User: The target is the phage gp6-like head-tail connector protein from Lactobacillales.

Target sequence: MTEQEKVDLLPIFKERMHIFHDSEDDNLKAIIEGSKSEIKRMTGSDDLNIIGIRELVLERSRYVYNDSVEFFEDNFQAQILGMSAVISETEVTGDESVSTPEDK

Starting antibody Fv, numbered sequentially along each chain: VH: EVQLVQSGAEVKKPGASVKVSCKASGYTFLDYNIHWVRQAPGQGLEWIGGIIIWLNEIIYRRKFQGRVTMTADTSTSTVYMELSSLRSEDTAVYYCARTMLGRFKYWGQGTLVTVSS VL: DVQVTQSPSSLSASVGDRVTITCRSSQSLTYSDGRKYLSWYLHKPGKAPQLLIYEASNRASGVPDRFSGSGSGTDFTLTISSLQPEDFATYYCMQSYDRVITFGQGTKVEIK

Modelled complex:
């Protein structure tokens, strides 16, 4: 049991995508990790305990899996911007580490 | 706690339609899918079909083709199954069940649908 | 469609008896990942079905140790090692290998 609850999205992503076999697990893990990285770049967070971040990671992963990731940002622009605003506000008010709100 | 709560019993005439609801709670609605299983009097369990909620896809037994539809309302965490062109053979208890890696751990309480002339 | 057939259709047993139910599928239920897409359910009148065994041999959470499953390929077995009063029910195997799911016809376990 490490420092904080670690959310594992692989089983959830497989359920949502109706994928029950394990033969693609390495590829799916790589997709999810890439999505976490990209959502962090776009919103400032990869914390999967934040529902909005979790949903964006899952949605981007679906777009990558379906070879459609080039449409993801346009289709989720409002959700990305909304989460970015929430993350900036939370970091300013709650964390001792110095974070600047992202300029938009 | 995971719960599936179904709508109440229905009495229908042959040729009519019935729409049964299944309200889910205790988990993230989009994470898991809902399937429908029925049992007619004196018969075994029969899988009707399921809805892959995130993808909005329906899977069903061929015998129900053209007669069954399923929808999901994410704002109320509710799945609906509608069976049309009802026959007396459709008299059964209808269950919704949540999938978990190809198995059904969580079930609704059942909805009796009676089709009689 | 993949068909599954149970044997026997019914049986009479006493509390404490060992009960064995078999399920045979029309094709192998072992997928290329090694998993066995066969599960067992208990069903009593007026109640929802209850998952007992998944992936042929794994006991579901909260299911007593007297229930066990075994088998591979096309032949599967549910065993109740010592039948209890609450175990009188109808038992179903179910295949989920295919997108189309099918249940066995059921095995009614009656008190005698």

Advisor: All structures and binding changes here are computational predictions, not measurements.

User: What do heavy-chain T28I and light-chain Y54E do?

Advisor: The variant is a better predicted binder and becomes the reference. In CDR-H1, Thr28 grazes target Arg16, Arg54 and Glu55; isoleucine trades Glu55 for Ile51, plausibly a better hydrophobic match. Light-chain framework position 54 has no steady contact either way. Neither mutation can be credited alone.

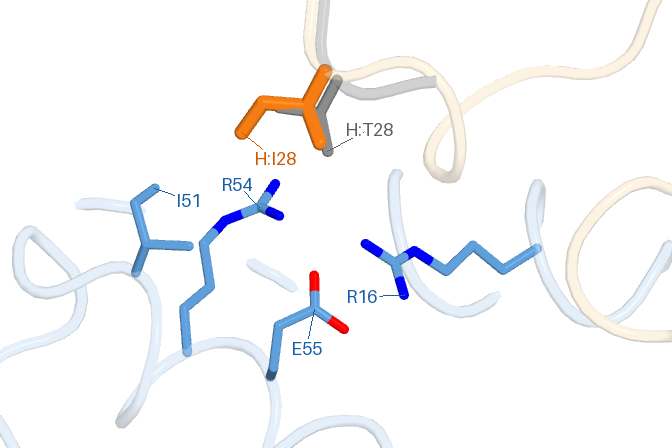
Heavy-chain T28I, old side chain gray and new orange, with target Arg16, Ile51, Arg54 and Glu55 in blue. Throughout, dashed lines are the polar contacts of just the one model drawn; some don't hold up in repeat predictions, and the text doesn't count them.

User: What about heavy-chain Y32L with light-chain Y31Q?

Advisor: This pair underperforms in silico and is dropped. Heavy-chain Tyr32 rests against target Ile12 and Glu15, which leucine fails to hold. Light-chain Tyr31 packs against target His21, which glutamine only brushes. Lost aromatic packing is a likely cause.

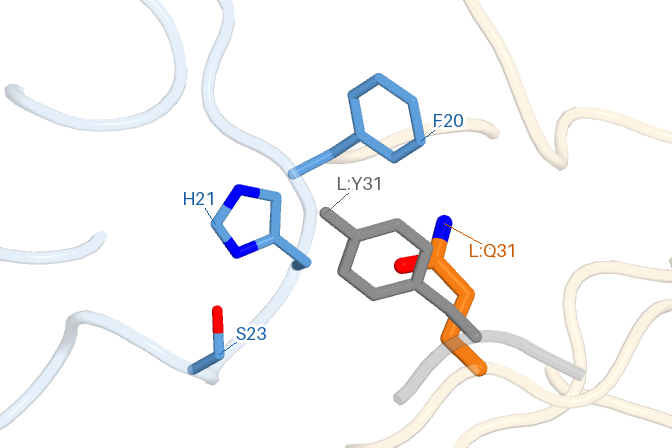
Light-chain Y31Q with target Phe20, His21 and Ser23.

User: And heavy-chain D31P plus G102D?

Advisor: The variant is expected to be a far weaker binder. Heavy-chain Asp31 forms salt bridges with target Arg16 and Arg54 and contacts Ile12, while Gly102 in CDR-H3 skims target Phe20. Proline removes a complementary charge and aspartate adds one near an aromatic ring, but no reliable pose emerges to show the consequences.

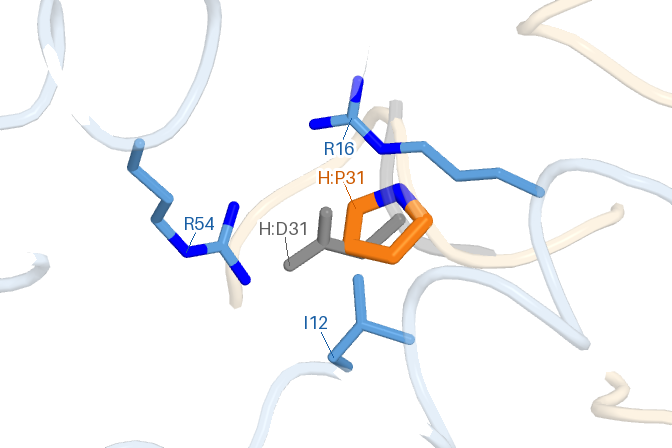
Heavy-chain D31P overlaid on the reference pose, with target Ile12, Arg16 and Arg54.

User: How does heavy-chain D31W fare alone?

Advisor: It is predicted to be strongly deleterious. The antibody again cannot be placed with confidence. Tryptophan is bulky and cannot form salt bridges with the two target arginines, suggesting that this site prefers a small acid.

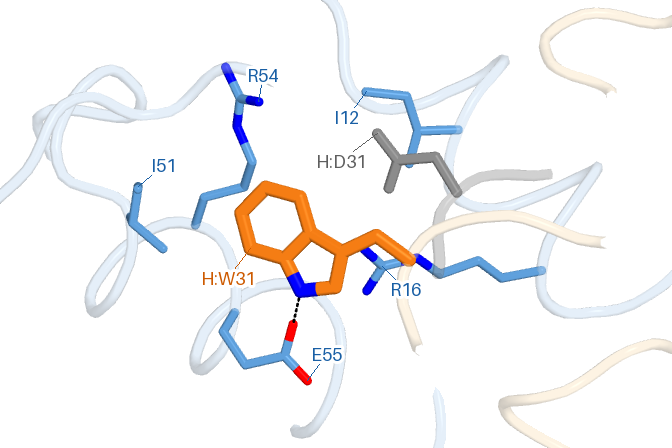
Heavy-chain D31W with target Ile12, Arg16, Ile51, Arg54 and Glu55.

User: What happens with heavy-chain N33L and T99K?

Advisor: The result is far inferior by the score. In the reference, heavy-chain Asn33 hydrogen-bonds to the backbone of target Glu15, and heavy-chain Thr99 bonds to the same residue. The variant docks differently, with the leucine against target Asp26 and Asn27 and the lysine just reaching Asn27. The replacements probably fit poorly around Glu15.

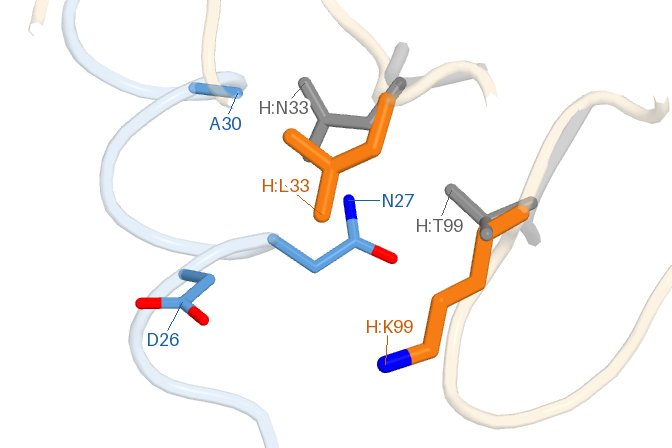
Heavy-chain N33L and T99K with target Asp26, Asn27 and Ala30, the reference overlaid on the variant's pose.

User: What does heavy-chain W54M do?

Advisor: It gives a much poorer predicted binder. Trp54 in CDR-H2 nestles among target helix residues Phe13, Arg16, Met17, Leu58, Glu59 and Arg62, and hydrogen-bonds to Glu59. Methionine meets target Ala30 and Glu33 in another pose. The broad indole ring and its NH donor appear to act as an anchor.

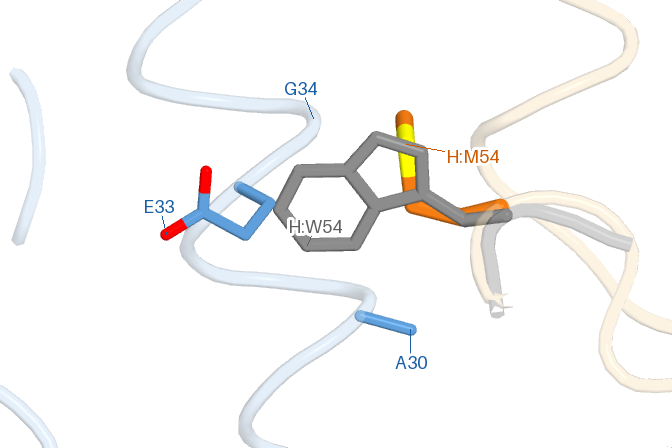
Heavy-chain W54M with target Ala30, Glu33 and Gly34, the reference overlaid on the variant's pose.

User: And heavy-chain W54N together with L101M?

Advisor: This variant underperforms badly in silico. Leu101 in CDR-H3 normally lies against target Glu15 and Phe20, its backbone bonding to Glu15. The antibody now sits elsewhere, with the asparagine bonded to the backbone of target Ala30 and the methionine against Glu24, Asn27, Leu28 and Tyr65. Losing the tryptophan could suffice, so the effect of L101M is unclear.

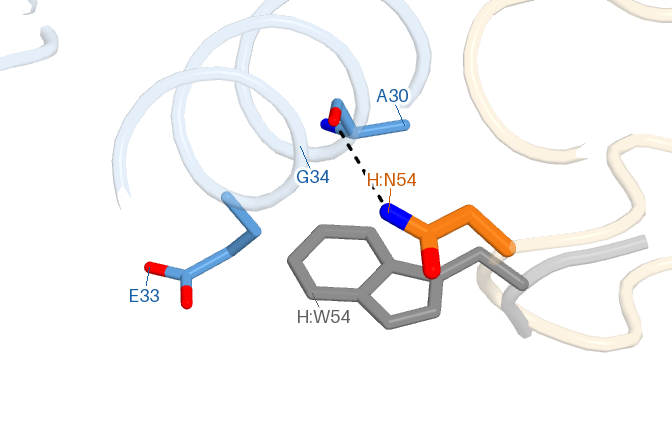
Heavy-chain W54N with target Ala30, Glu33 and Gly34, the reference overlaid on the variant's pose.

User: How about heavy-chain I52N with light-chain Y31D and R99D?

Advisor: That combination is expected to be a weaker binder. Heavy-chain Ile52 and light-chain Arg99 both pack against target His18. Their replacements form hydrogen bonds, asparagine to the target Arg16 backbone and aspartate to His18. Heavy-chain Ile59 also loses His18, and light-chain Asp31 only grazes target His21. The new bonds apparently do not repay the lost packing.

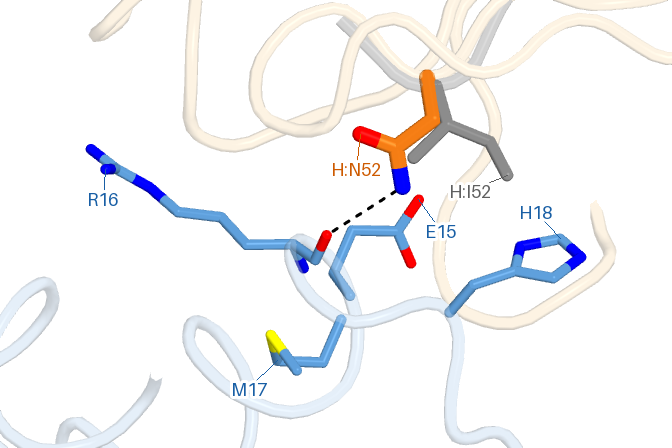
Heavy-chain I52N with target Glu15, Arg16, Met17 and His18.

User: What is the effect of heavy-chain T99S?

Advisor: It is predicted to be beneficial and joins the reference. Serine keeps threonine's hydrogen bond to target Glu15, while heavy-chain Asn33 gains packing and hydrogen bonds there. Removing a methyl group may let the loops settle around the glutamate, although light-chain Arg99 loses contact with target His18.

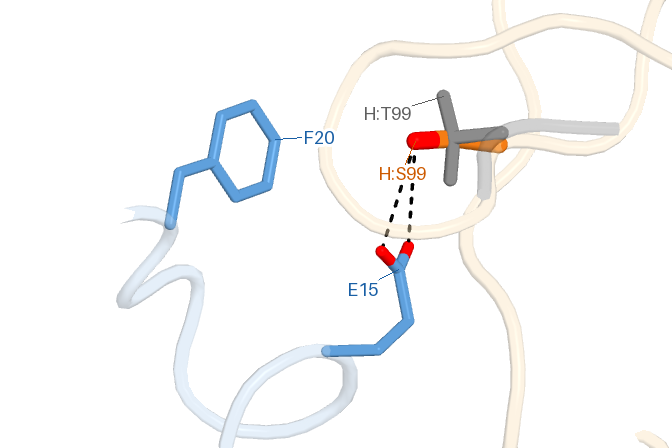
Heavy-chain T99S with target Glu15 and Phe20.

User: And heavy-chain Y32V?

Advisor: By the score, it is far inferior. The tyrosine covers target Ile12 and Glu15, whereas valine scarcely reaches Glu15, and neighboring heavy-chain Asn33 loses its packing there too. Like leucine earlier, valine seems to lack the ring's reach.

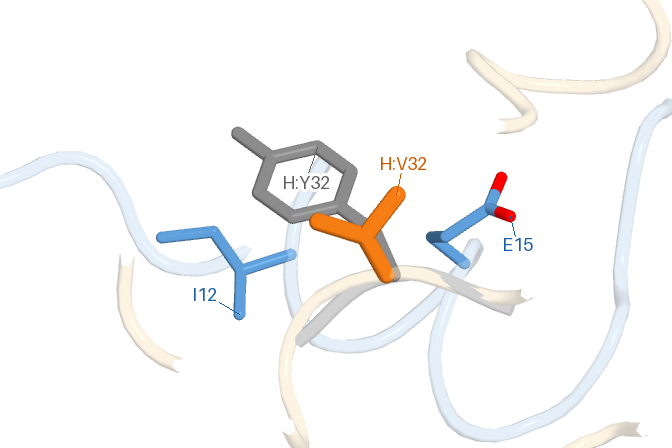
Heavy-chain Y32V with target Ile12 and Glu15.

User: What about heavy-chain L101W with light-chain Y37S?

Advisor: They make a much poorer predicted binder. The leucine fits against target Lys14, Glu15 and Phe20, but tryptophan meets Asn27, Ile31 and Tyr65 in a shifted pose. Light-chain Tyr37 bonds to the target Phe20 backbone, while serine makes no lasting contact. Added bulk, the missing bond or both could be responsible.

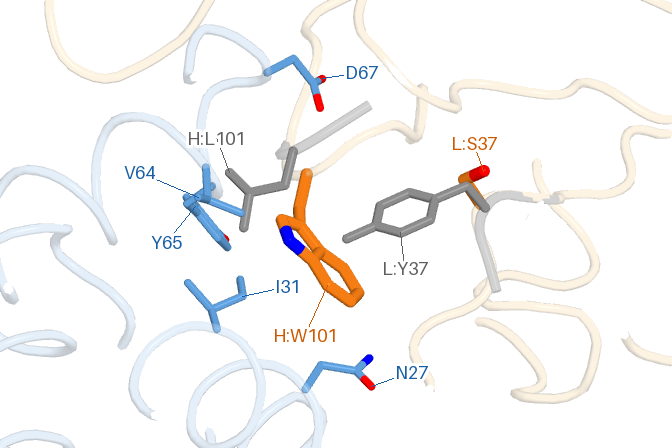
Heavy-chain L101W and light-chain Y37S with target Asn27, Ile31 and Tyr65, the reference overlaid on the variant's pose.

User: How does light-chain R35K compare?

Advisor: It is predicted to be about neutral, so the reference stands. Lysine preserves this CDR-L1 position's salt bridge to target Asp22 but loses the bond to the Phe20 backbone, and heavy-chain Asn33 loses some contacts with target Glu15. Either positive side chain seems adequate.

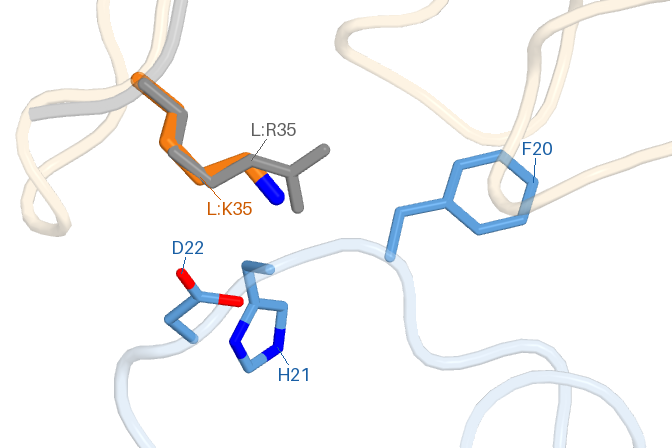
Light-chain R35K with target Phe20, His21 and Asp22.

User: And light-chain Y31D, R35K and Y97L together?

Advisor: This variant outperforms the reference in silico, and all three mutations carry forward. Light-chain Lys35 retains arginine's bonds to target Asp22 and the Phe20 backbone, and adds packing against Asp22. Light-chain position 31 lets go of target His21, and 97 has no steady contact before or after. Light-chain Asp33 loses its contacts with target Asp22, perhaps easing repulsion, but the contacts do not clearly explain the gain.

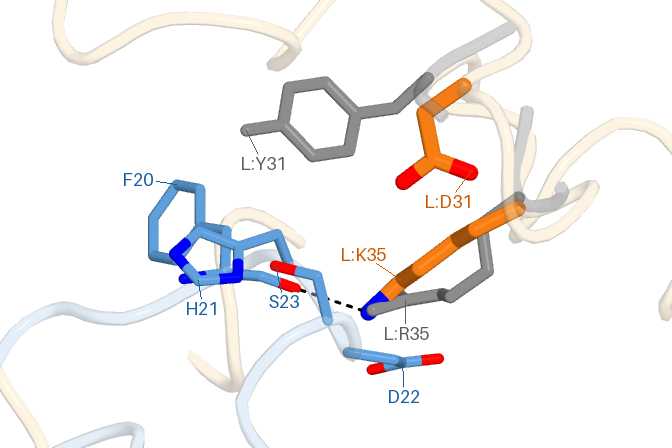
Light-chain R35K and Y31D with target Phe20, His21, Asp22 and Ser23.

User: What does heavy-chain L55D do?

Advisor: A far weaker binder is expected. Leu55 in CDR-H2 lies against target Met17; aspartate instead forms a salt bridge with target Arg62. The pose shifts and heavy-chain Asn33 loses contacts with target Glu15, so the charge pair seems a poor trade for hydrophobic packing.

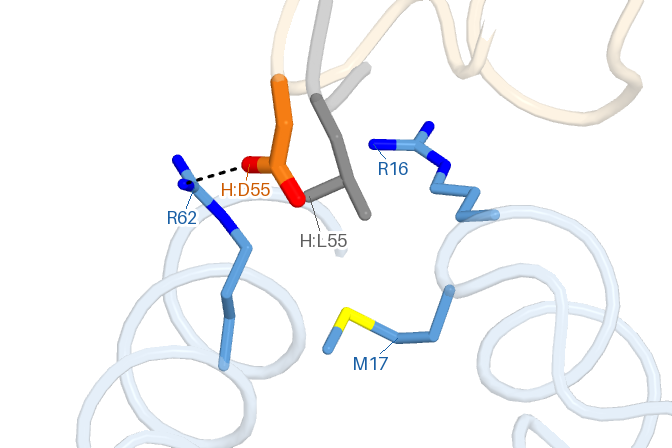
Heavy-chain L55D with target Arg16, Met17 and Arg62, the reference overlaid on the variant's pose.

User: And heavy-chain S99K?

Advisor: The mutation is predicted to be strongly deleterious. Serine hydrogen-bonds to target Glu15, but lysine hardly touches it despite the opposite charge, and heavy-chain Asn33 loses bonds there too. The space probably suits only a short side chain.

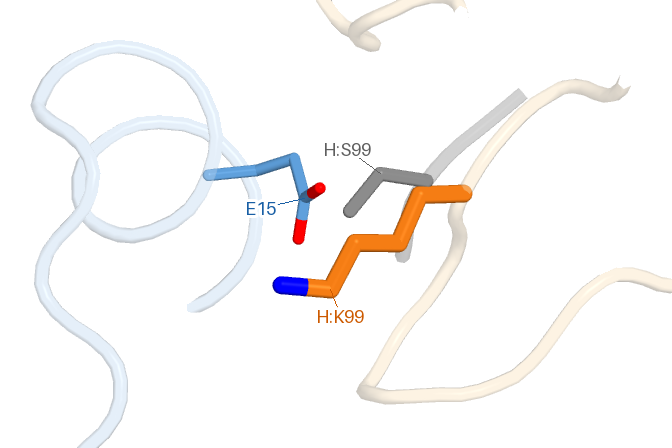
Heavy-chain S99K with target Glu15.

User: What about heavy-chain Y32L with light-chain Y37D and R99Y?

Advisor: The set underperforms by a wide margin in silico. Heavy-chain position 32 loses target Ile12, light-chain position 37 loses target Phe20, and heavy-chain Ser99 no longer bonds to target Glu15. Light-chain Tyr99 keeps the target His18 contact and adds packing and a backbone bond at Phe20, apparently too little to compensate.

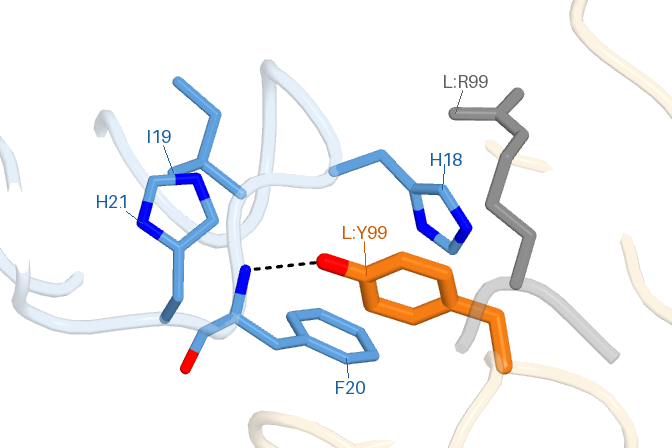
Light-chain R99Y with target His18, Ile19, Phe20 and His21.

User: How do heavy-chain L55I and S99K fare with light-chain R99Q?

Advisor: They are far inferior by the score. Isoleucine only skims target Arg16 and Met17, losing leucine's firmer contact with Met17, while glutamine keeps target His18 and adds Phe20. The bonds around target Glu15 are lost as with S99K alone, making lysine the likeliest cause.

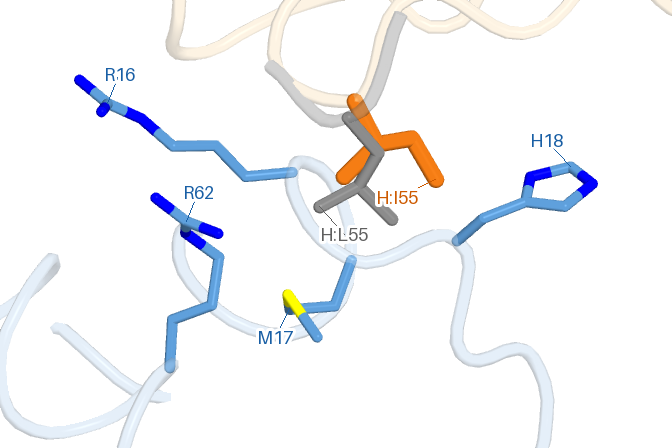
Heavy-chain L55I with target Arg16, Met17, His18 and Arg62.

User: Which variant ranks highest overall?

Advisor: The one carrying heavy-chain T28I and T99S with light-chain Y31D, R35K, Y54E and Y97L. It is expected to be a far stronger binder than the start, and its interface is confidently predicted.

Its sequence: VH: EVQLVQSGAEVKKPGASVKVSCKASGYIFLDYNIHWVRQAPGQGLEWIGGIIIWLNEIIYRRKFQGRVTMTADTSTSTVYMELSSLRSEDTAVYYCARSMLGRFKYWGQGTLVTVSS VL: DVQVTQSPSSLSASVGDRVTITCRSSQSLTDSDGKKYLSWYLHKPGKAPQLLIEEASNRASGVPDRFSGSGSGTDFTLTISSLQPEDFATYYCMQSLDRVITFGQGTKVEIK

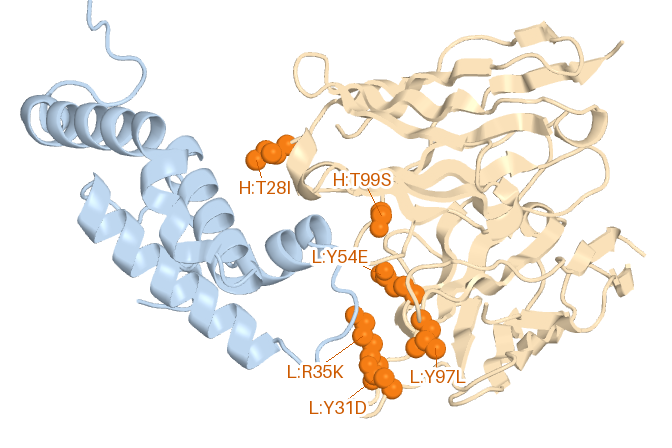
The final complex, target pale blue and antibody pale orange, with side chains that differ from the start as orange spheres.

User: What does this target want from a binder?

Advisor: The predictions favor a heavy chain that grips the target helices: Trp54 as an aromatic anchor, acidic Asp31 facing target Arg16 and Arg54, aromatic Tyr32 on target Ile12, and hydrophobic Leu55 on target Met17. Around target Glu15, they favor small hydrogen-bonding side chains, heavy-chain Asn33 and Ser99, with Leu101 alongside.

On the adjoining target loop, they favor heavy-chain Ile52 and Ile59 against His18, light-chain Tyr37 against Phe20, and a positive residue at light-chain 35 opposite Asp22, though this evidence comes mostly from contacts and combined mutations.

They disfavor replacing the heavy-chain aromatics at 32 and 54, removing the acid at 31, or putting aspartate at 55 or lysine at 99. An opposite charge nearby does not appear to make up for a poor fit.